# Substitutions in a nanobody against a nitrate reductase chaperone

The target was a bacterial nitrate reductase molybdenum cofactor assembly chaperone.

Target sequence: MKDTYALIAELWCSPPETDTEREEIKHDAEKVVERLKSTDEEIVTLLSRFLRENAISEEDYIDLFELEPQCPLYLGSHTYDEPKTCANAAVSDRNGYMIELVGIYKHFGQKLDGKELPDYLPLMVDFLSLTAESKDDPVRDKLIREYFLPFLPPMRSRLEELKTPYLYLLDALEKVVNVELKTQPQP

Starting nanobody, numbered sequentially along the chain: QVQLQESGGGLVQPGGSLRLSCIASGRNLLIRTMGWFRQVPGKERTFVSGIRLLISFAYYVNSVKGRFTISRDRAKNTVYLQMNSLKPEDTAVYYCAADTLSGEPEYWGQGTQVTVSS

Predicted complex (target, then binder):
Amino acid sequence: MKDTYALIAELWCSPPETDTEREEIKHDAEKVVERLKSTDEEIVTLLSRFLRENAISEEDYIDLFELEPQCPLYLGSHTYDEPKTCANAAVSDRNGYMIELVGIYKHFGQKLDGKELPDYLPLMVDFLSLTAESKDDPVRDKLIREYFLPFLPPMRSRLEELKTPYLYLLDALEKVVNVELKTQPQP
Amino acid sequence: QVQLQESGGGLVQPGGSLRLSCIASGRNLLIRTMGWFRQVPGKERTFVSGIRLLISFAYYVNSVKGRFTISRDRAKNTVYLQMNSLKPEDTAVYYCAADTLSGEPEYWGQGTQVTVSS
Repeated sequence: MKDTYALIAELWCSPPETDTEREEIKHDAEKVVERLKSTDEEIVTLLSRFLRENAISEEDYIDLFELEPQCPLYLGSHTYDEPKTCANAAVSDRNGYMIELVGIYKHFGQKLDGKELPDYLPLMVDFLSLTAESKDDPVRDKLIREYFLPFLPPMRSRLEELKTPYLYLLDALEKVVNVELKTQPQP
Repeated sequence: QVQLQESGGGLVQPGGSLRLSCIASGRNLLIRTMGWFRQVPGKERTFVSGIRLLISFAYYVNSVKGRFTISRDRAKNTVYLQMNSLKPEDTAVYYCAADTLSGEPEYWGQGTQVTVSS
């Protein structure tokens, strides 16, 4: 699961500028997927389909996810409304969400350097990779069940509307998380 | 193959500063983590600092926390180690290292000497 999370996090990042570099990344990602094919056939199928069908340019990636994005990569932005008043801006629910995430990262000895928000999806997935060996820690379980999975459905709806191969990447991510949750002993 | 090239080492007085650079070149291999180790002659290499390239999570050995800062330039595949308030015990050969997801072995640079001396 550690390598699966790490690959998904990397695949959600901006593609390189050139076709040659994009093909090199694709070949390297295919090596990782090949290593995973004994773990879960559906996850491998979804990742392979993403790699086959995703040919997004850097410019189209920025339009999709980054600059005035069609689908923001910040989980809180899909769930929480923008404040309607200056007083609401000071006490936004998304800020509360991000504070909880920072506390969870600190529990695992991680401090953000301030360059990225704590609800950035690739960051959260890479954190799941980093902490995959702590799957019995109740704080990791809280992250997944309370602050991660419930925030995916609005993003899924936007990806479905956009008809982008990133829907397959999201499907793989949800499958990995659900496989992990089914293998955990219930307290 | 990934090749790592360090630069920025040298001689500096106690309390001084240096910035090390590590440039990754060659085939793109989904590099996950880059970092720095250091080695004093006759001893094993020891961890100094590392960074997860995707999310910029930085790690430090306790002896350098607050004095060293690791960072990256996303556009240049380059990682920096800013070393401030240098002490004589920081004298070592500093090696850049990288870890990848593609199943390639761990990669090492050839090292750069840092000497902190009056």

All structures and binding effects were predicted by computation, and none was measured.

1. Asp99Glu/Leu101Ile was predicted to improve binding and became the parent sequence. In the binder's CDR3, Leu101 had touched target Ala6 and made a backbone hydrogen bond to Arg35; Ile101 instead lay against target Asp3, Ala6, Leu7, Glu10 and Val32. Position 99 had no steady contact either way. Isoleucine may have fitted this partly hydrophobic helical patch better, although neither substitution was tested alone.

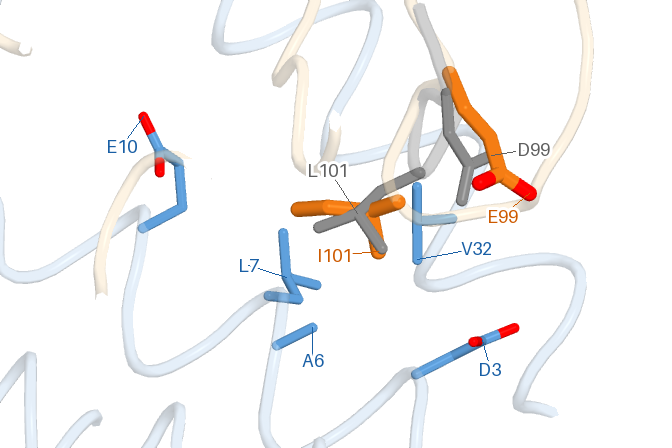
Leu101Ile and Asp99Glu near target Ala6, Leu7 and Val32, with old side chains gray, new ones orange and target residues blue. Dashes in these pictures mark polar contacts in a single prediction; some don't hold up in repeat predictions, and the text doesn't count them.

2. With Asn28Thr/Phe57Leu, computed binding went down sharply. Binder Asn28 in CDR1 had rested on target Ile25, and Phe57 in CDR2 on target Gln110, Phe127 and Leu130. The mutant could not be placed reliably, so lost aromatic packing was only a possible cause.

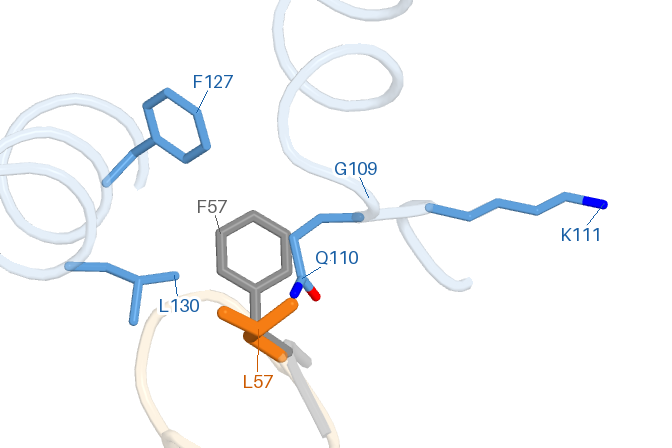
Phe57Leu, overlaid on the parent pose, near target Gln110, Phe127 and Leu130.

3. Asn28Glu/Ser56Thr was far less likely to bind, by the model. Binder Asn28 and Ser56 had touched target Ile25 and Asp113, respectively. A charge beside isoleucine or a branch at position 56 might have fitted poorly, but no dependable pose emerged to show this.

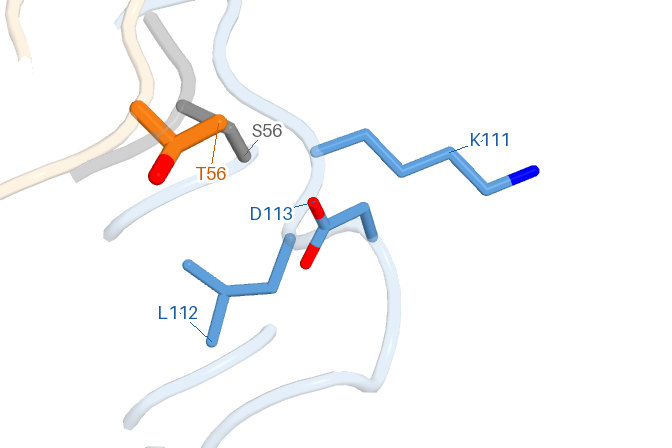
Ser56Thr, overlaid on the parent pose, near target Lys111, Leu112 and Asp113.

4. Ile55Met was predicted to stabilize the complex and was carried forward. This CDR2 residue kept its contacts with target Leu123 and Asp126 and added Tyr120 and Pro122. The longer, flexible methionine probably reached nonpolar surface that branched isoleucine could not.

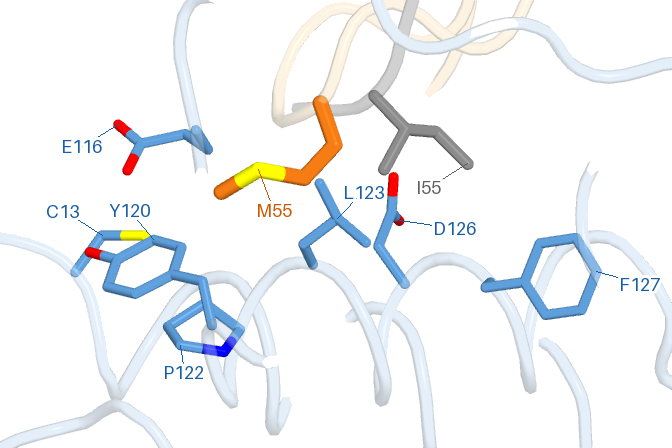
Ile55Met beside target Tyr120, Pro122, Leu123 and Asp126.

5. Ser56Lys/Phe57Ile/Ala58Gln was computed to be highly unfavorable. Binder Ser56 had only grazed target Asp113, while Ala58 had a backbone hydrogen bond to target Gln110. Between them, Phe57 had covered a target patch including Leu123, Phe127 and Leu130. Again a mutant lacking this ring had no reliable pose, though the other substitutions could have contributed.

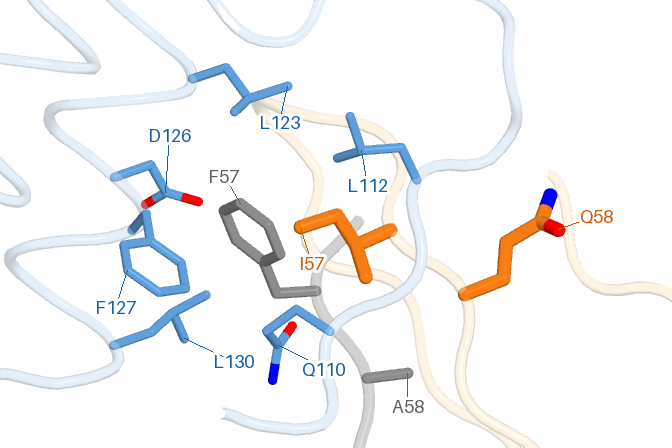
Phe57Ile and Ala58Gln near target Gln110, Leu123, Phe127 and Leu130.

6. Leu54Glu/Ala58His was predicted to impair binding greatly. In CDR2, Leu54 had contacted target Ala9, Glu10, Cys13 and Asp126, whereas Glu54 found no steady partner, and the binder shifted. Its His58 preserved the backbone bond to target Gln110. A carboxylate repelled by the acidic neighbors was the likelier problem.

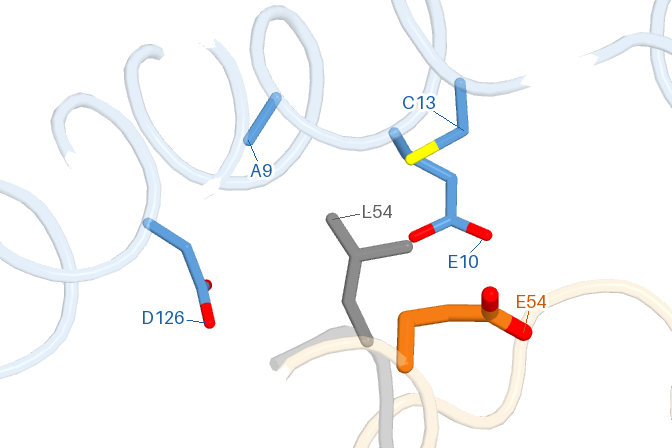
Leu54Glu near target Ala9, Glu10, Cys13 and Asp126.

7. Computed binding went down with Arg27Tyr. The CDR1 arginine had formed a salt bridge with target Asp28, despite the nearby positive charge of target Lys31. Tyrosine made no lasting contact, suggesting that the charge pair had been useful in this parent sequence.

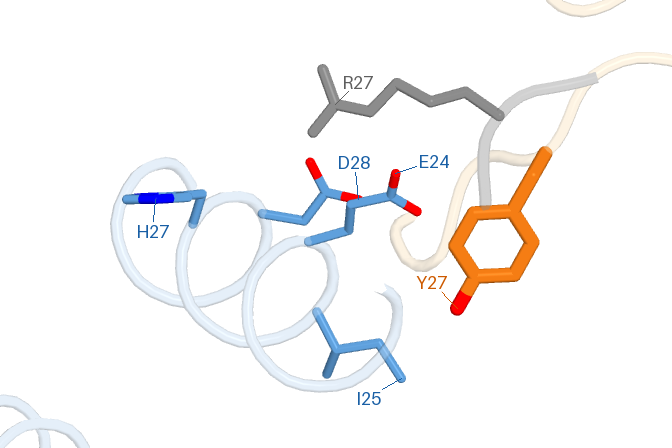
Arg27Tyr near target Glu24, Ile25 and Asp28.

8. Arg52Lys/Leu54Glu was predicted to destabilize the complex. In CDR2, Lys52 kept arginine's salt bridge to target Asp126 but lost its hydrogen bond to Ser129 and contact with Leu130. Binder Glu54 touched only target Cys13, and the pose moved again. Either substitution could have been responsible.

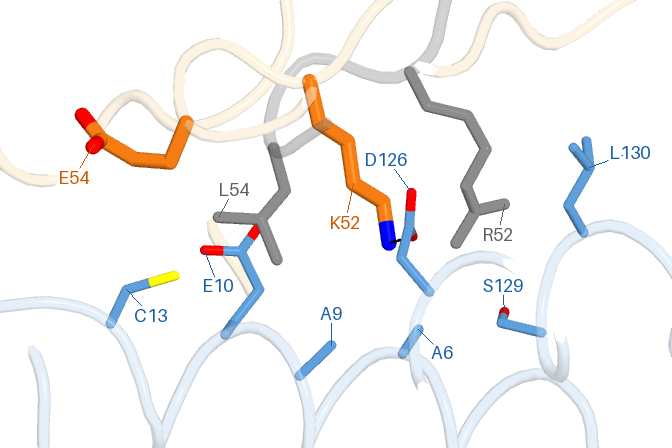
Arg52Lys and Leu54Glu near target Cys13, Asp126, Ser129 and Leu130.

9. Computed binding went up with Ser102Gly, which entered the parent sequence. This CDR3 position retained its backbone hydrogen bond to target Arg35 and gained one to target Asp3. Having no side chain, glycine may have let the loop approach more closely or bend more freely.

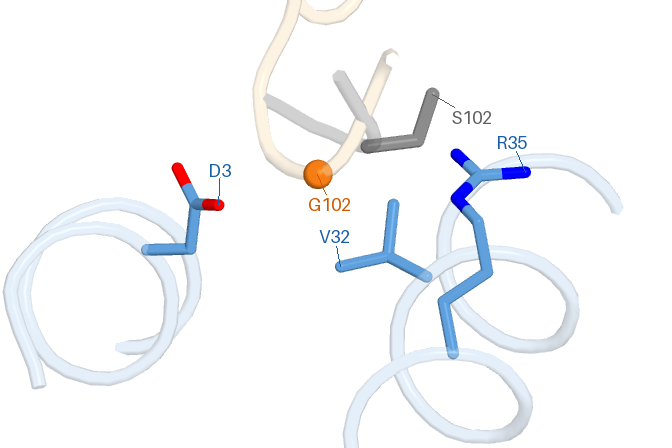
Ser102Gly beside target Asp3, Val32 and Arg35.

10. Arg52Ser was computed to be unfavorable. Serine still touched target Leu130, but it replaced the salt bridge to target Asp126 with a hydrogen bond and no longer reached Ser129. The binder's Ala58 also lost its backbone bond to target Gln110. These lost polar contacts plausibly explained the cost in this background.

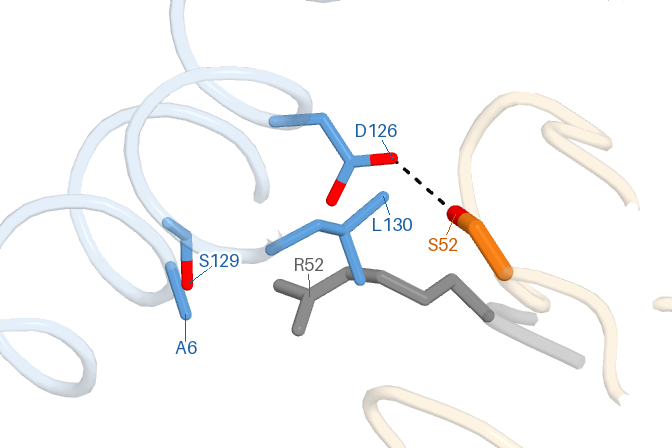
Arg52Ser beside target Asp126, Ser129 and Leu130.

11. Gly102Ala made the nanobody less likely to bind, by the model. Alanine touched target Val32 but gave up the backbone hydrogen bonds to target Asp3 and Arg35. Even a methyl group apparently disturbed the loop's fit.

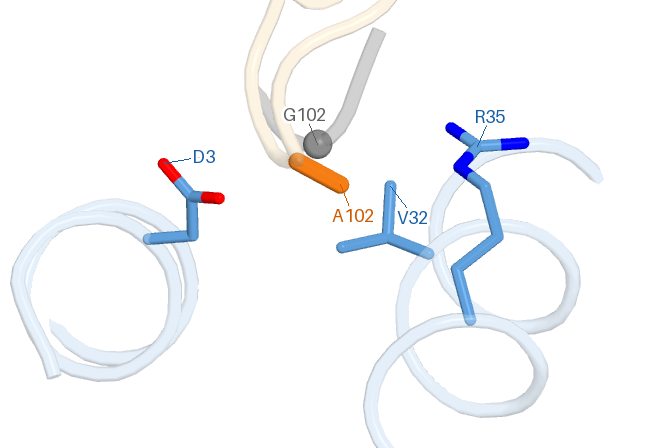
Gly102Ala beside target Asp3, Val32 and Arg35.

12. For Arg52Tyr/Ile101Val/Gly102Met, computed binding fell steeply. The substitutions removed the charge facing target Asp126, shortened the side chain on target Ala6 and Leu7, and added bulk where glycine had bonded to target Asp3 and Arg35. The mutant's placement was too uncertain to show which mattered.

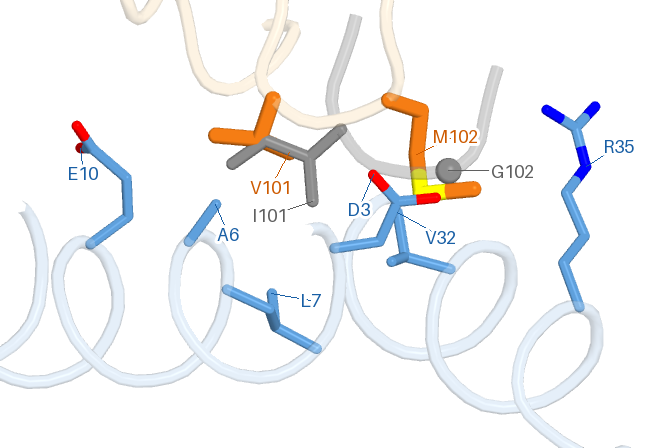
Ile101Val and Gly102Met near target Asp3, Ala6, Leu7 and Arg35.

13. Ile101Ser was predicted to destabilize the complex severely. Serine hydrogen-bonded to target Lys2 and Asp3 in a shifted pose, but isoleucine's packing against target Ala6 and Leu7 was gone. This single substitution suggested that polar bonds could not replace hydrophobic bulk here.

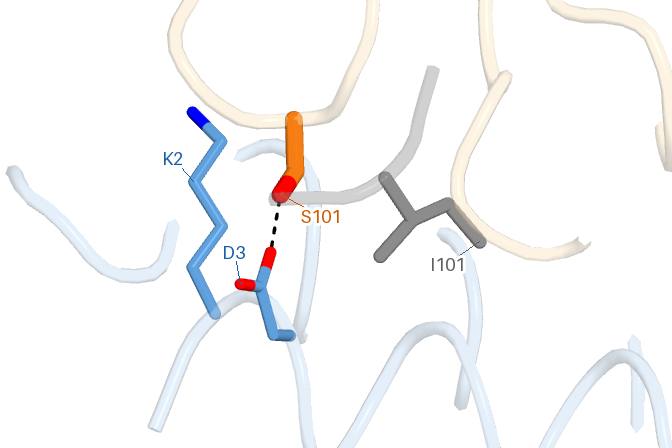
Ile101Ser near target Lys2 and Asp3, with the old binder overlaid on the new pose.

14. Arg32Gly/Arg52Gly/Gly102Ser was computed to be strongly unfavorable. Binder Arg32, in CDR1, and Arg52 had formed salt bridges with target Asp3 and Asp126, respectively; the glycines made little or no contact. Binder Ser102 kept only the backbone bond to target Arg35, reversing an earlier gain. The losses probably added up.

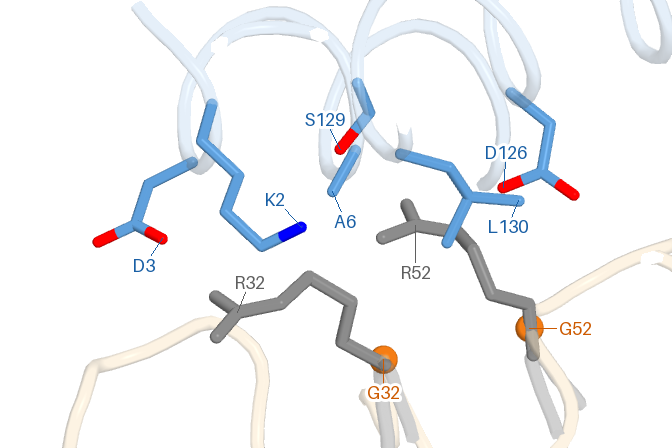
Arg52Gly and Arg32Gly near target Asp3, Ala6, Asp126 and Leu130.

15. Arg32His/Tyr59Pro was predicted to impair binding. Binder His32 lost arginine's salt bridge to target Asp3 and its packing against Lys2 and Ala6. In CDR2, Pro59 lost tyrosine's contact with target Leu130 and may also have strained the backbone. Their effects were not separated.

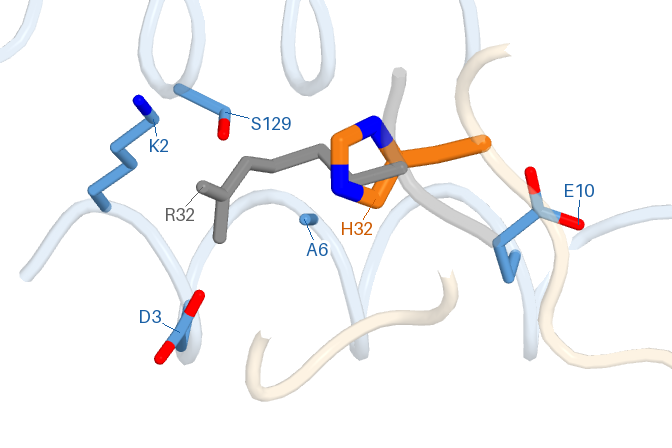
Arg32His near target Lys2, Asp3 and Ala6.

16. Leu29Arg/Arg52Ser/Ala58Ser was computed to be favorable and became the parent sequence. In CDR1, Leu29 had only brushed target Asp28; Arg29 made a backbone hydrogen bond to it, lay against target Ile25 and formed salt bridges with target Glu21 and Glu24. Binder position 58 exchanged its bond to target Gln110 for a backbone-to-backbone bond with Lys111. Since Arg52Ser alone had been unfavorable, one or both companions presumably compensated, perhaps through arginine's match to the acidic helix.

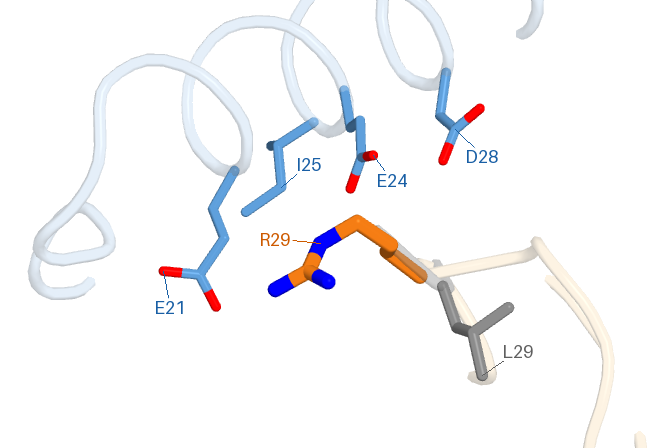
Leu29Arg beside target Glu21, Glu24, Ile25 and Asp28.

17. Leu53Trp/Ser56Gly was more likely to bind, by the model, and both CDR2 substitutions were kept. Position 53 had no steady target contact before or after, and Gly56 touched target Asp113 more lightly than serine had. Binder framework Arg72 gained a salt bridge to that aspartate, while binder Arg29 lost its bridge to target Glu21. The contacts did not clearly explain the gain.

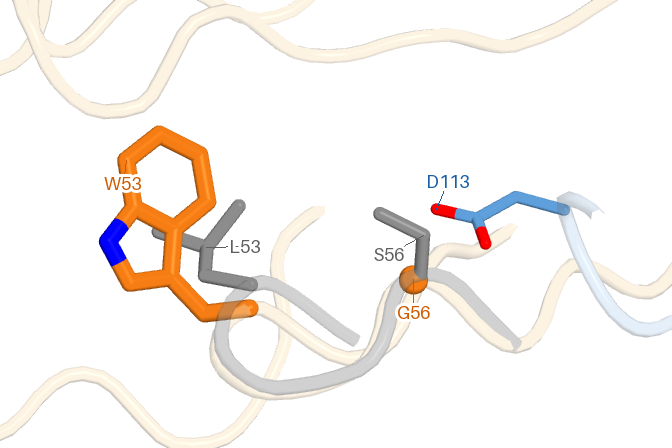
Ser56Gly and Leu53Trp with target Asp113.

18. With Ser52Lys, computed binding went down. Where serine had hydrogen-bonded to target Asp126, lysine formed a salt bridge and also bonded to target Ser129. However, binder Arg32 lost its own bond to Ser129, Phe57 left target Tyr105, and Ser58 lost its backbone pairing with target Lys111. These losses seemingly outweighed the local gain.

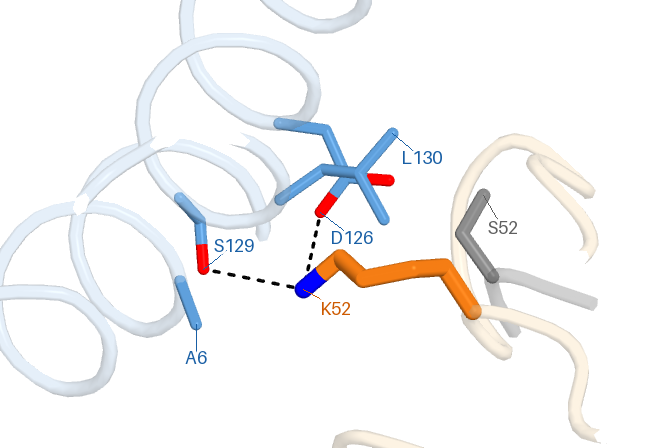
Ser52Lys beside target Asp126, Ser129 and Leu130.

The best design was mutant 17, which was predicted to bind far better than the start. It carried Leu29Arg/Arg52Ser/Leu53Trp/Ile55Met/Ser56Gly/Ala58Ser/Asp99Glu/Leu101Ile/Ser102Gly.

Final sequence: QVQLQESGGGLVQPGGSLRLSCIASGRNRLIRTMGWFRQVPGKERTFVSGISWLMGFSYYVNSVKGRFTISRDRAKNTVYLQMNSLKPEDTAVYYCAAETIGGEPEYWGQGTQVTVSS

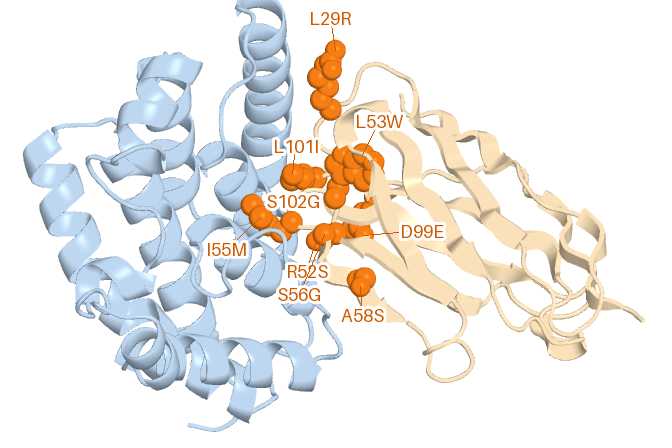
The final complex, with the target pale blue, the binder pale orange and side chains that differ from the start as orange spheres.

Against this target, the predictions favored hydrophobic side chains in CDR2 and CDR3: Leu54 on target Ala9 and Cys13, Met55 on target Tyr120, Pro122 and Leu123, aromatic Phe57 on target Phe127 and Leu130, and Ile101 on target Ala6, Leu7 and Val32. Single substitutions supported Met55 and Ile101, whereas Leu54 and Phe57 were changed only in combinations. Around this core, the predictions favored binder Gly102 for backbone bonds to target Asp3 and Arg35 and, less certainly, arginines at binder positions 29 and 32, facing target Glu24 and Ser129. Binder position 52 had to be judged in context: arginine outperformed serine earlier, but serine outperformed lysine in the final design. The model disfavored serine at binder position 101, alanine or serine in place of Gly102, and mutants with an acid at 54 or no ring at 57.